Binding a nanobody to a bacterial ArsR-type domain

How can a binder hold a surface where acidic and basic side chains lie among a few nonpolar ones? Burying a polar group costs it its water, so each needs a suitable partner. That is the problem posed by this patch of helices, strands and loops on a bacterial HTH arsR-type domain-containing protein.

Target sequence: MELTNVALICKALGDSNRLEIVQMLSDGEKCGCRLLEKFEITQPTLSHHMKILVECGLVNDRKEGKWHHYSLNCDTLLEFKNFIGSLTCESCCDKKDSCC

Starting nanobody (VHH): QVQLQESGGGLVEAGGSLRLSCLGSGLTSLNWNIGWFRQAPGKEREFVASILLRLGNTNYADSVKGRFTISRDNAKNTVYLQMSSLKPEDTAVYYCAGWRHGEDDVWGQGTQVTVSS

The two are predicted to dock like this:
């Protein structure tokens, strides 16, 4: 995963509401209506958050008429997790078998 | 104004392959999802596949996973749907569509795909 894509994902996750949305999507696809019920926010506010999550590639946006159905992009999530998991520090890797 | 034009539909035997093209014009941003929907006679229009133009992230309906591949060529403003292992139940009018939060949805005119048994 390119660093610019990682940076976009980090910016998208740099909001507590968007982190919670990502958590809600972890157990399956949800319609925008379900997310609105959870957050007590307006449709334009939800649309703003979902635009950020979709455009960074972390969330798929499936259209059904005027409805949006959102799900996590599993490949993007795995690549992001692998990048973060590859980050180490020098002191942690002194014992090659235990940290890295 | 954004416009989408499909091409590549036709008649194909079961097990065969076909590639659909969707030519976009007026797209000033790569933050659009472009995708394919299909509608068989007497059925609701259903999602097939989509791609986020900037990043190339794809999404597929379960019914087409492993058989269909969506791809894009941003230099040509074109999105492709490669259909393989076609079945009679894939027979439908296929529509190209574009969507992005804050923008109106855009639809093509549709192209007929017929899979004979």

The structures here are computed, so every effect on binding is a prediction, not a measurement. Numbering runs sequentially along each chain rather than following an antibody scheme. Residues belong to the nanobody unless marked as the target's. Each step mutates the best design so far and is compared with it.

Step 1. What follows from L55→T/D105→S, in CDR2 and CDR3? Prediction: the modelled interaction gets much weaker. L55 lay against target C56 and D105 formed a salt bridge with target K63, but the variant has no reliable placement. Either the smaller nonpolar surface or the missing charge could be responsible.

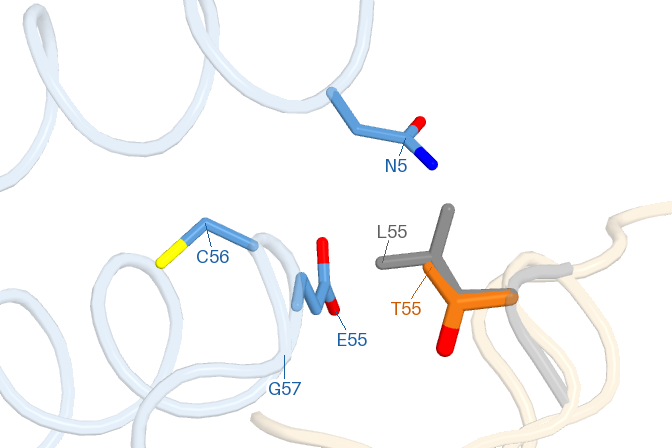
L55→T overlaid on the earlier pose near target N5, E55, C56 and G57, with the old side chain gray, the new one orange and target residues blue. In every panel, a dashed line is a polar contact in that particular model; a bond that most other predictions lack is treated as absent in the text.

Step 2. How does W99→Q in CDR3 fare? Prediction: modelled binding weakens sharply. W99 donates a hydrogen bond to the backbone of target D61 and rests against target D61 and K63. Glutamine can also donate, yet no dependable pose emerges, suggesting that the flat ring matters.

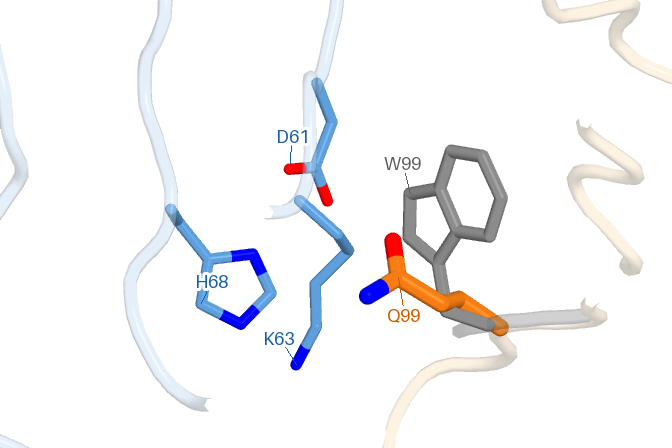
W99→Q overlaid on the earlier pose near target D61, K63 and H68.

Step 3. What about N33→V/R100→M, in CDR1 and CDR3? Prediction: the modelled interaction is far weaker, and its geometry uncertain. N33 only grazed target V54 and D61, while R100 paired with target E55 despite the nearby positive target K51. Losing that salt bridge is a plausible cause, though the mutations are not separated.

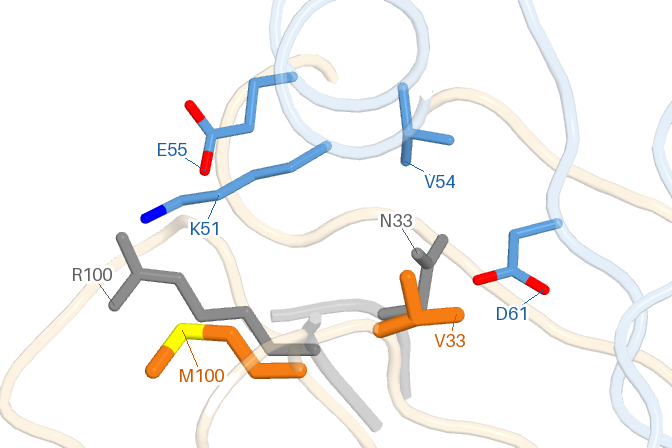
N33→V/R100→M with target K51, V54, E55 and D61.

Step 4. What does H101→W do in CDR3? Prediction: it greatly weakens the modelled interaction. H101 nestles among target S47, M50, K51, H68 and Y70, hydrogen-bonding to target Y70 and making a backbone hydrogen bond with target K51. The variant cannot be placed with confidence, perhaps because tryptophan's double ring is too bulky here.

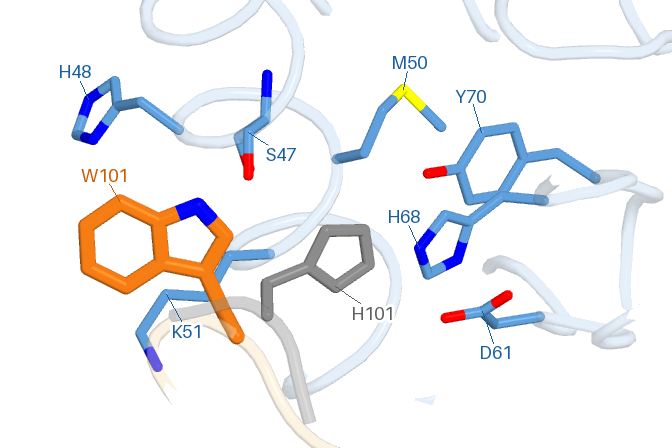
H101→W overlaid on the earlier pose near target S47, M50, K51 and Y70.

Step 5. And H101→F? Prediction: the modelled interaction gets weaker. Phenylalanine keeps target M50 and K51 and reaches target V54, but gives up the other packing and both hydrogen bonds. R100 also loses its salt bridge to target E55. A nonpolar ring seems an incomplete substitute for histidine's small, polar one.

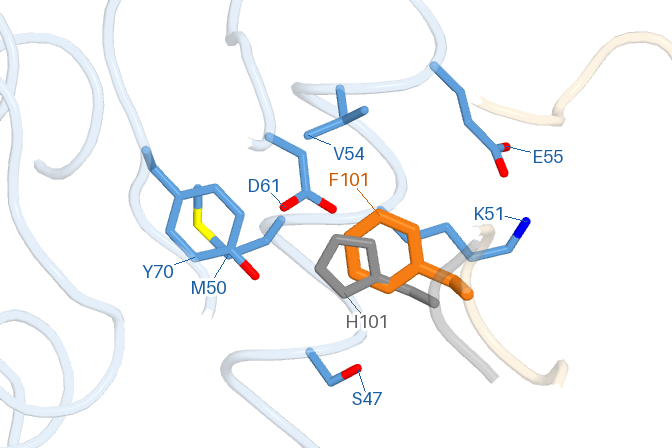
H101→F with target M50, K51, V54 and Y70.

Step 6. What is the effect of W99→Y? Prediction: the modelled interaction gets stronger, and this becomes the best design so far. Like tryptophan, tyrosine combines a ring with a donor, and it keeps the hydrogen bond to target D61's backbone and the packing on target D61 and K63. These unchanged contacts do not explain the gain.

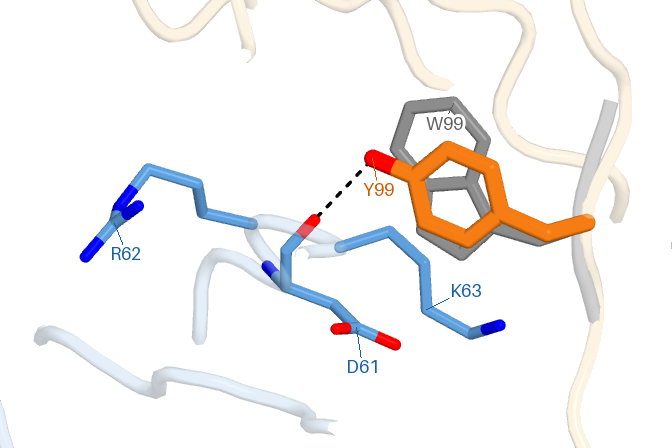
W99→Y with target D61, R62 and K63.

Step 7. With Y99 carried forward, what comes of L55→R/Y99→K? Prediction: a much weaker modelled interaction, with no trustworthy pose. In the best design so far, L55 merely brushes target N5, E55, C56 and G57. Lysine at 99 removes the ring and could put like charge beside target K63, although the arginine may also contribute.

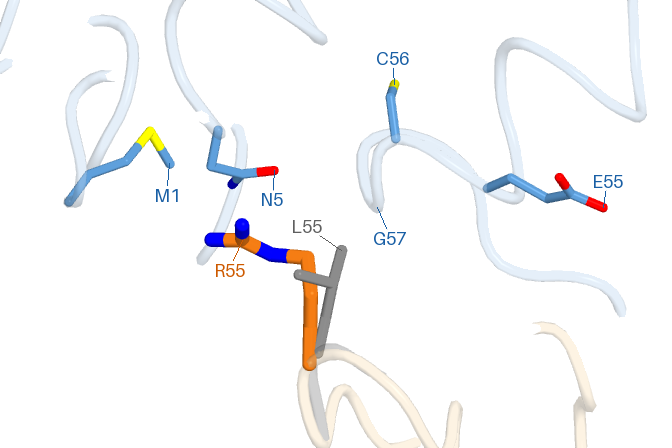
L55→R overlaid on the earlier pose near target N5, E55, C56 and G57.

Step 8. How does N57→L/H101→R, in CDR2 and CDR3, compare? Prediction: modelled binding falls steeply, leaving the pose unresolved. N57 hydrogen-bonded to target T76 and the backbone of target G57, which a leucine side chain cannot do. Arginine at 101 may also be too long, or be repelled by target K51.

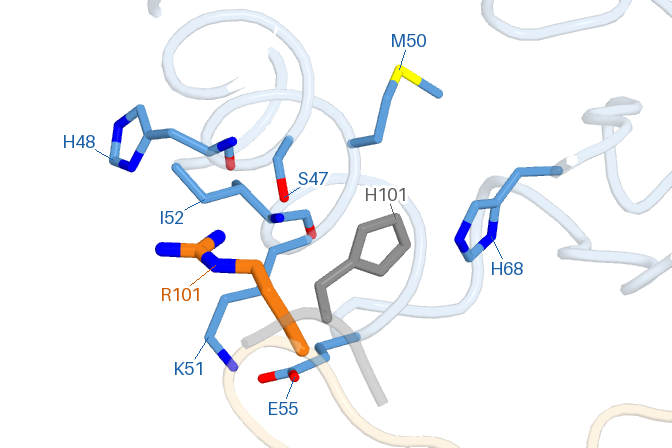
H101→R overlaid on the earlier pose near target S47, M50, K51 and H68.

Step 9. What happens with N31→R/S50→G, in CDR1 and CDR2? Prediction: the modelled interaction becomes far weaker. N31 rested against target E55, and S50 hardly reached target D61. Arginine might in principle pair with that glutamate, but no credible pose results, and these modest contacts leave the loss unexplained.

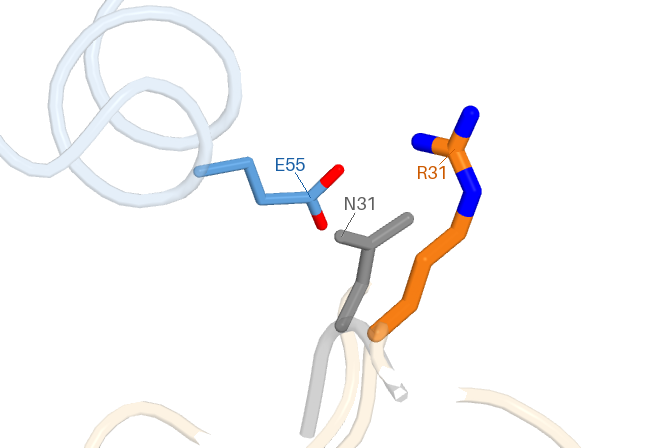
N31→R overlaid on the earlier pose near target E55.

Step 10. What does R54→L/L55→I do in CDR2? Prediction: modelled binding is much weaker. R54's hydrogen bond to the backbone of target E55 gives way to glancing contact with target L8 and E55. I55 packs against target N5 and C56, N31 gains a hydrogen bond to target E55, and L52 and N57 add packing. However, R100 loses its salt bridge and H101 its backbone hydrogen bond, so the CDR2 gains appear to come at CDR3's expense.

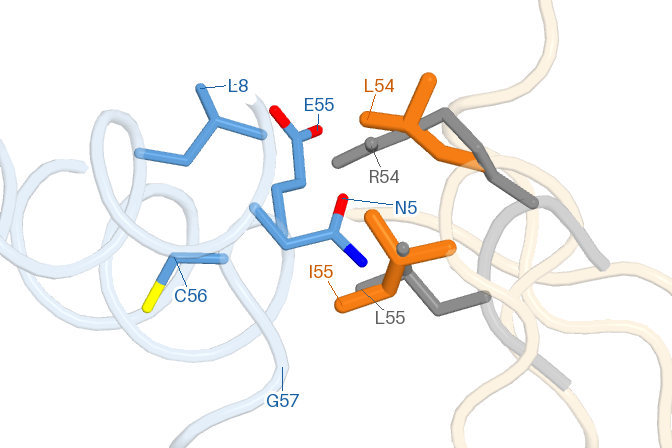
R54→L/L55→I with target N5, L8, E55 and C56.

Step 11. What about N57→E/H101→L? Prediction: the modelled interaction weakens greatly, and no pose is convincing. Glutamate lacks asparagine's donor for the backbone of target G57, and leucine lacks histidine's means of bonding to target Y70. Either loss could matter.

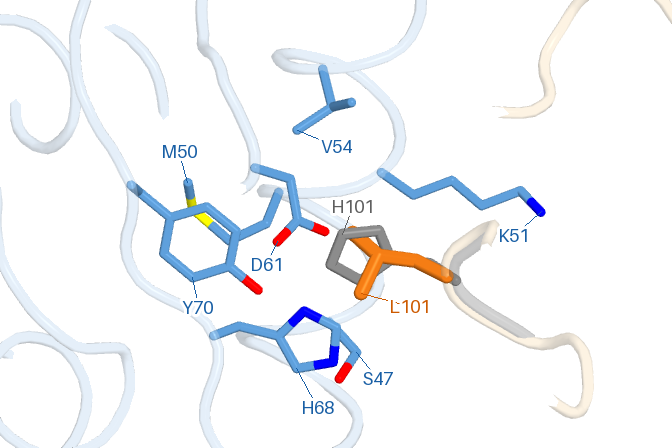
H101→L with target S47, M50, K51 and Y70.

Step 12. How does D105→W fare? Prediction: far weaker modelled binding, without a reliable pose. A large neutral ring replaces the carboxylate that paired with target K63. Lost charge, added bulk or both may be to blame.

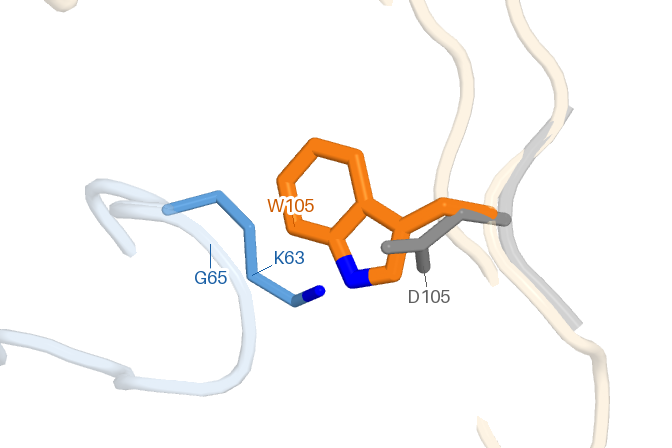
D105→W overlaid on the earlier pose near target K63 and G65.

Step 13. What follows from T58→Y in CDR2? Prediction: the modelled interaction is essentially unchanged, and T58 stays. Threonine skims target N60 and N73, and tyrosine skims only the former. This position seems too peripheral for a ring to add much.

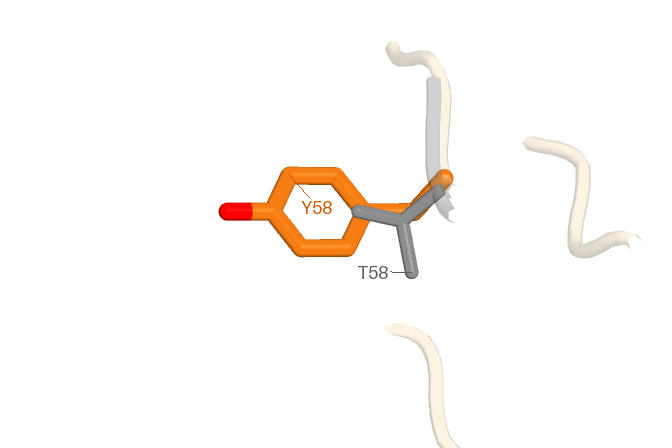
T58→Y, with no target residue close enough to be drawn.

Step 14. And S50→K/Y99→L? Prediction: the modelled interaction gets much weaker, with no settled placement. Leucine offers neither Y99's ring nor its donor for the backbone of target D61. Lysine may also crowd the spot where serine just reached that aspartate.

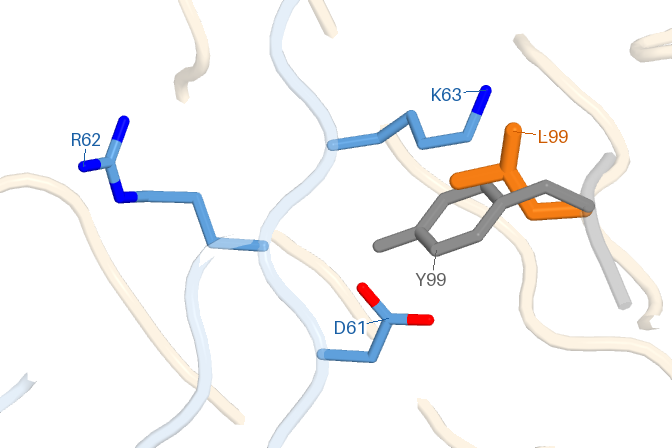
Y99→L overlaid on the earlier pose near target D61, R62 and K63.

Step 15. What does H101→Y do? Prediction: modelled binding drops heavily, and the pose is uncertain. Tyrosine is both aromatic and polar, but longer than histidine. The niche among target S47, M50, K51 and Y70 probably needs histidine's particular size and bonding geometry.

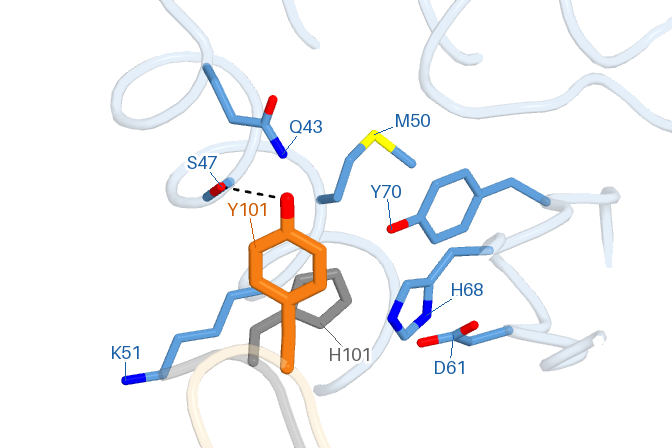
H101→Y with target S47, M50, K51 and Y70.

Step 16. What about Y99→W/H101→Y? Prediction: the modelled interaction is far weaker, with no dependable pose. Tryptophan at 99 previously made the same contacts with target D61 and K63 as tyrosine. H101→Y is the likelier cause, since it produces a large loss alone.

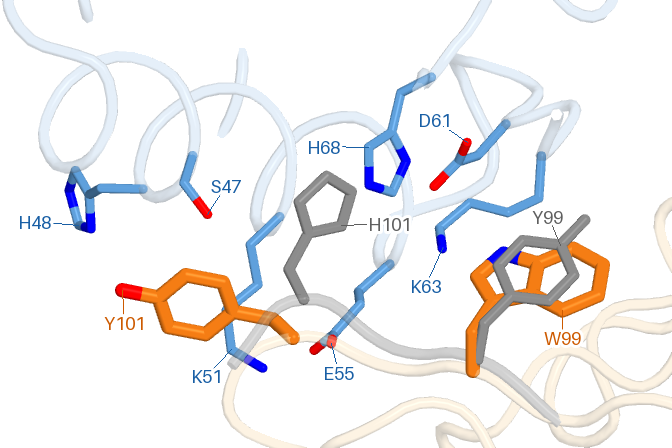
Y99→W/H101→Y overlaid on the earlier pose near target S47, K51, D61 and K63.

Step 17. How does R100→S/D105→S compare? Prediction: it leaves the modelled interaction much weaker. Both salt bridges disappear, with S100 scarcely reaching target E55 and S105 keeping only a hydrogen bond to target K63. R54's bond to target E55 and H101's to target K51 also go. Removing the like charge near target K51 apparently does not compensate.

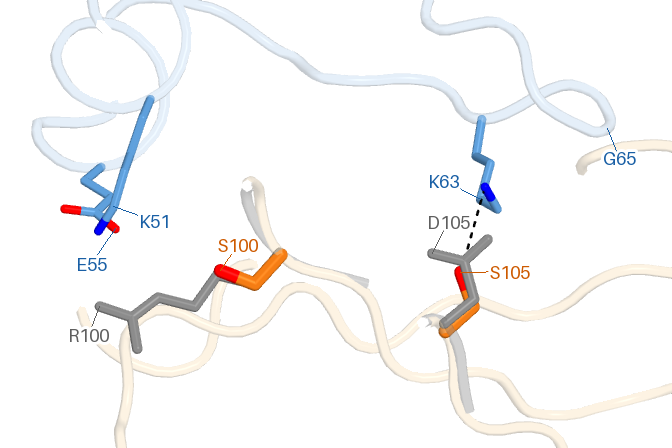
R100→S/D105→S with target K51, E55 and K63.

Step 18. What comes of N57→K/Y99→L? Prediction: modelled binding weakens severely, and the variant has no clear placement. It replaces both the amide that bonded to target G57 and T76 and the ring against target D61 and K63. Their shares in the loss cannot be separated.

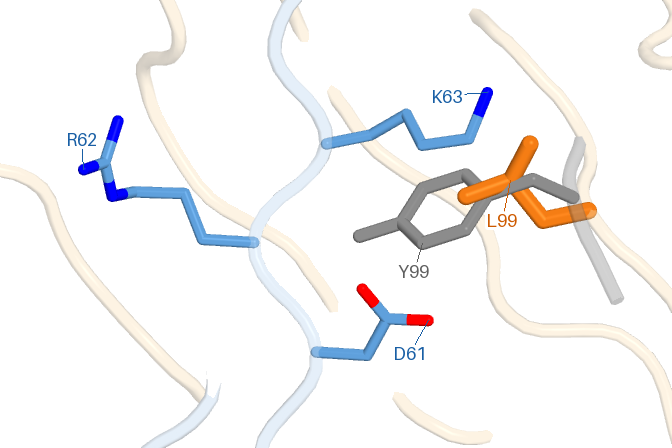
Y99→L overlaid on the earlier pose near target D61, R62 and K63.

Step 19. What does L55→F/N59→S do in CDR2? Prediction: the modelled interaction gets stronger, and both mutations are kept. F55 lies against target N5, C56 and G57, which leucine only brushed, while S59 trades asparagine's packing on target N60 for light contact with target N60 and R62. N57 exchanges its hydrogen bond to target G57 for one to target N60 and packs against target N73, and N31 gains a bond to target E55. F37's contact with target K63 and R54's bond to target E55 are lost. The broader ring may fill the surface better while serine makes room for N57, but neither mutation is tested alone.

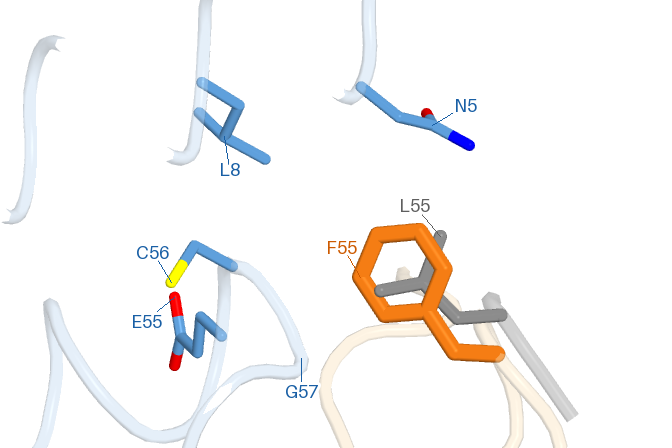
L55→F with target N5, L8, E55, C56 and G57.

The best design overall carries L55→F/N59→S/W99→Y. Its modelled interaction is far stronger than the starting design's, and its interface is predicted with confidence.

Final sequence: QVQLQESGGGLVEAGGSLRLSCLGSGLTSLNWNIGWFRQAPGKEREFVASILLRFGNTSYADSVKGRFTISRDNAKNTVYLQMSSLKPEDTAVYYCAGYRHGEDDVWGQGTQVTVSS

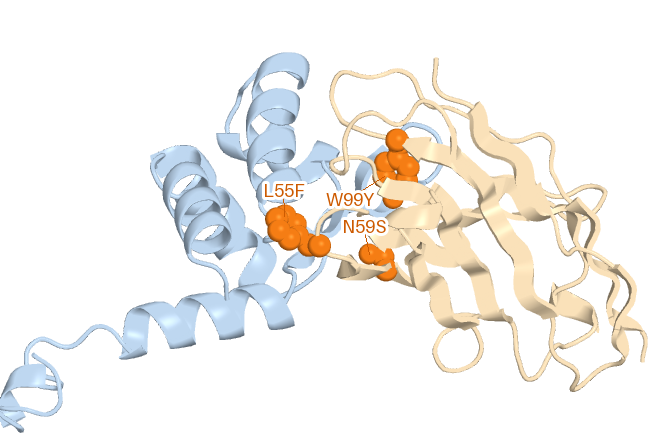
The final complex, with the target pale blue, the nanobody pale orange and side chains that differ from the start as orange spheres.

What does this target want? The predictions favor a CDR3 with a donor-bearing ring at 99, tyrosine over tryptophan, against target D61 and K63. They favor histidine at 101, where phenylalanine, tyrosine and tryptophan each weaken modelled binding. They also favor complementary charges, R100 for target E55 and D105 for target K63, though R100 is never changed alone.

Around this core, they favor phenylalanine at 55 together with serine at 59, asparagines at 31 and 57 for hydrogen bonds to target E55 and N60, and framework F47 against target R62. They argue against nonaromatic side chains at 99, larger rings at 101, removal of the salt bridges, and extra CDR2 packing that costs CDR3 its polar contacts.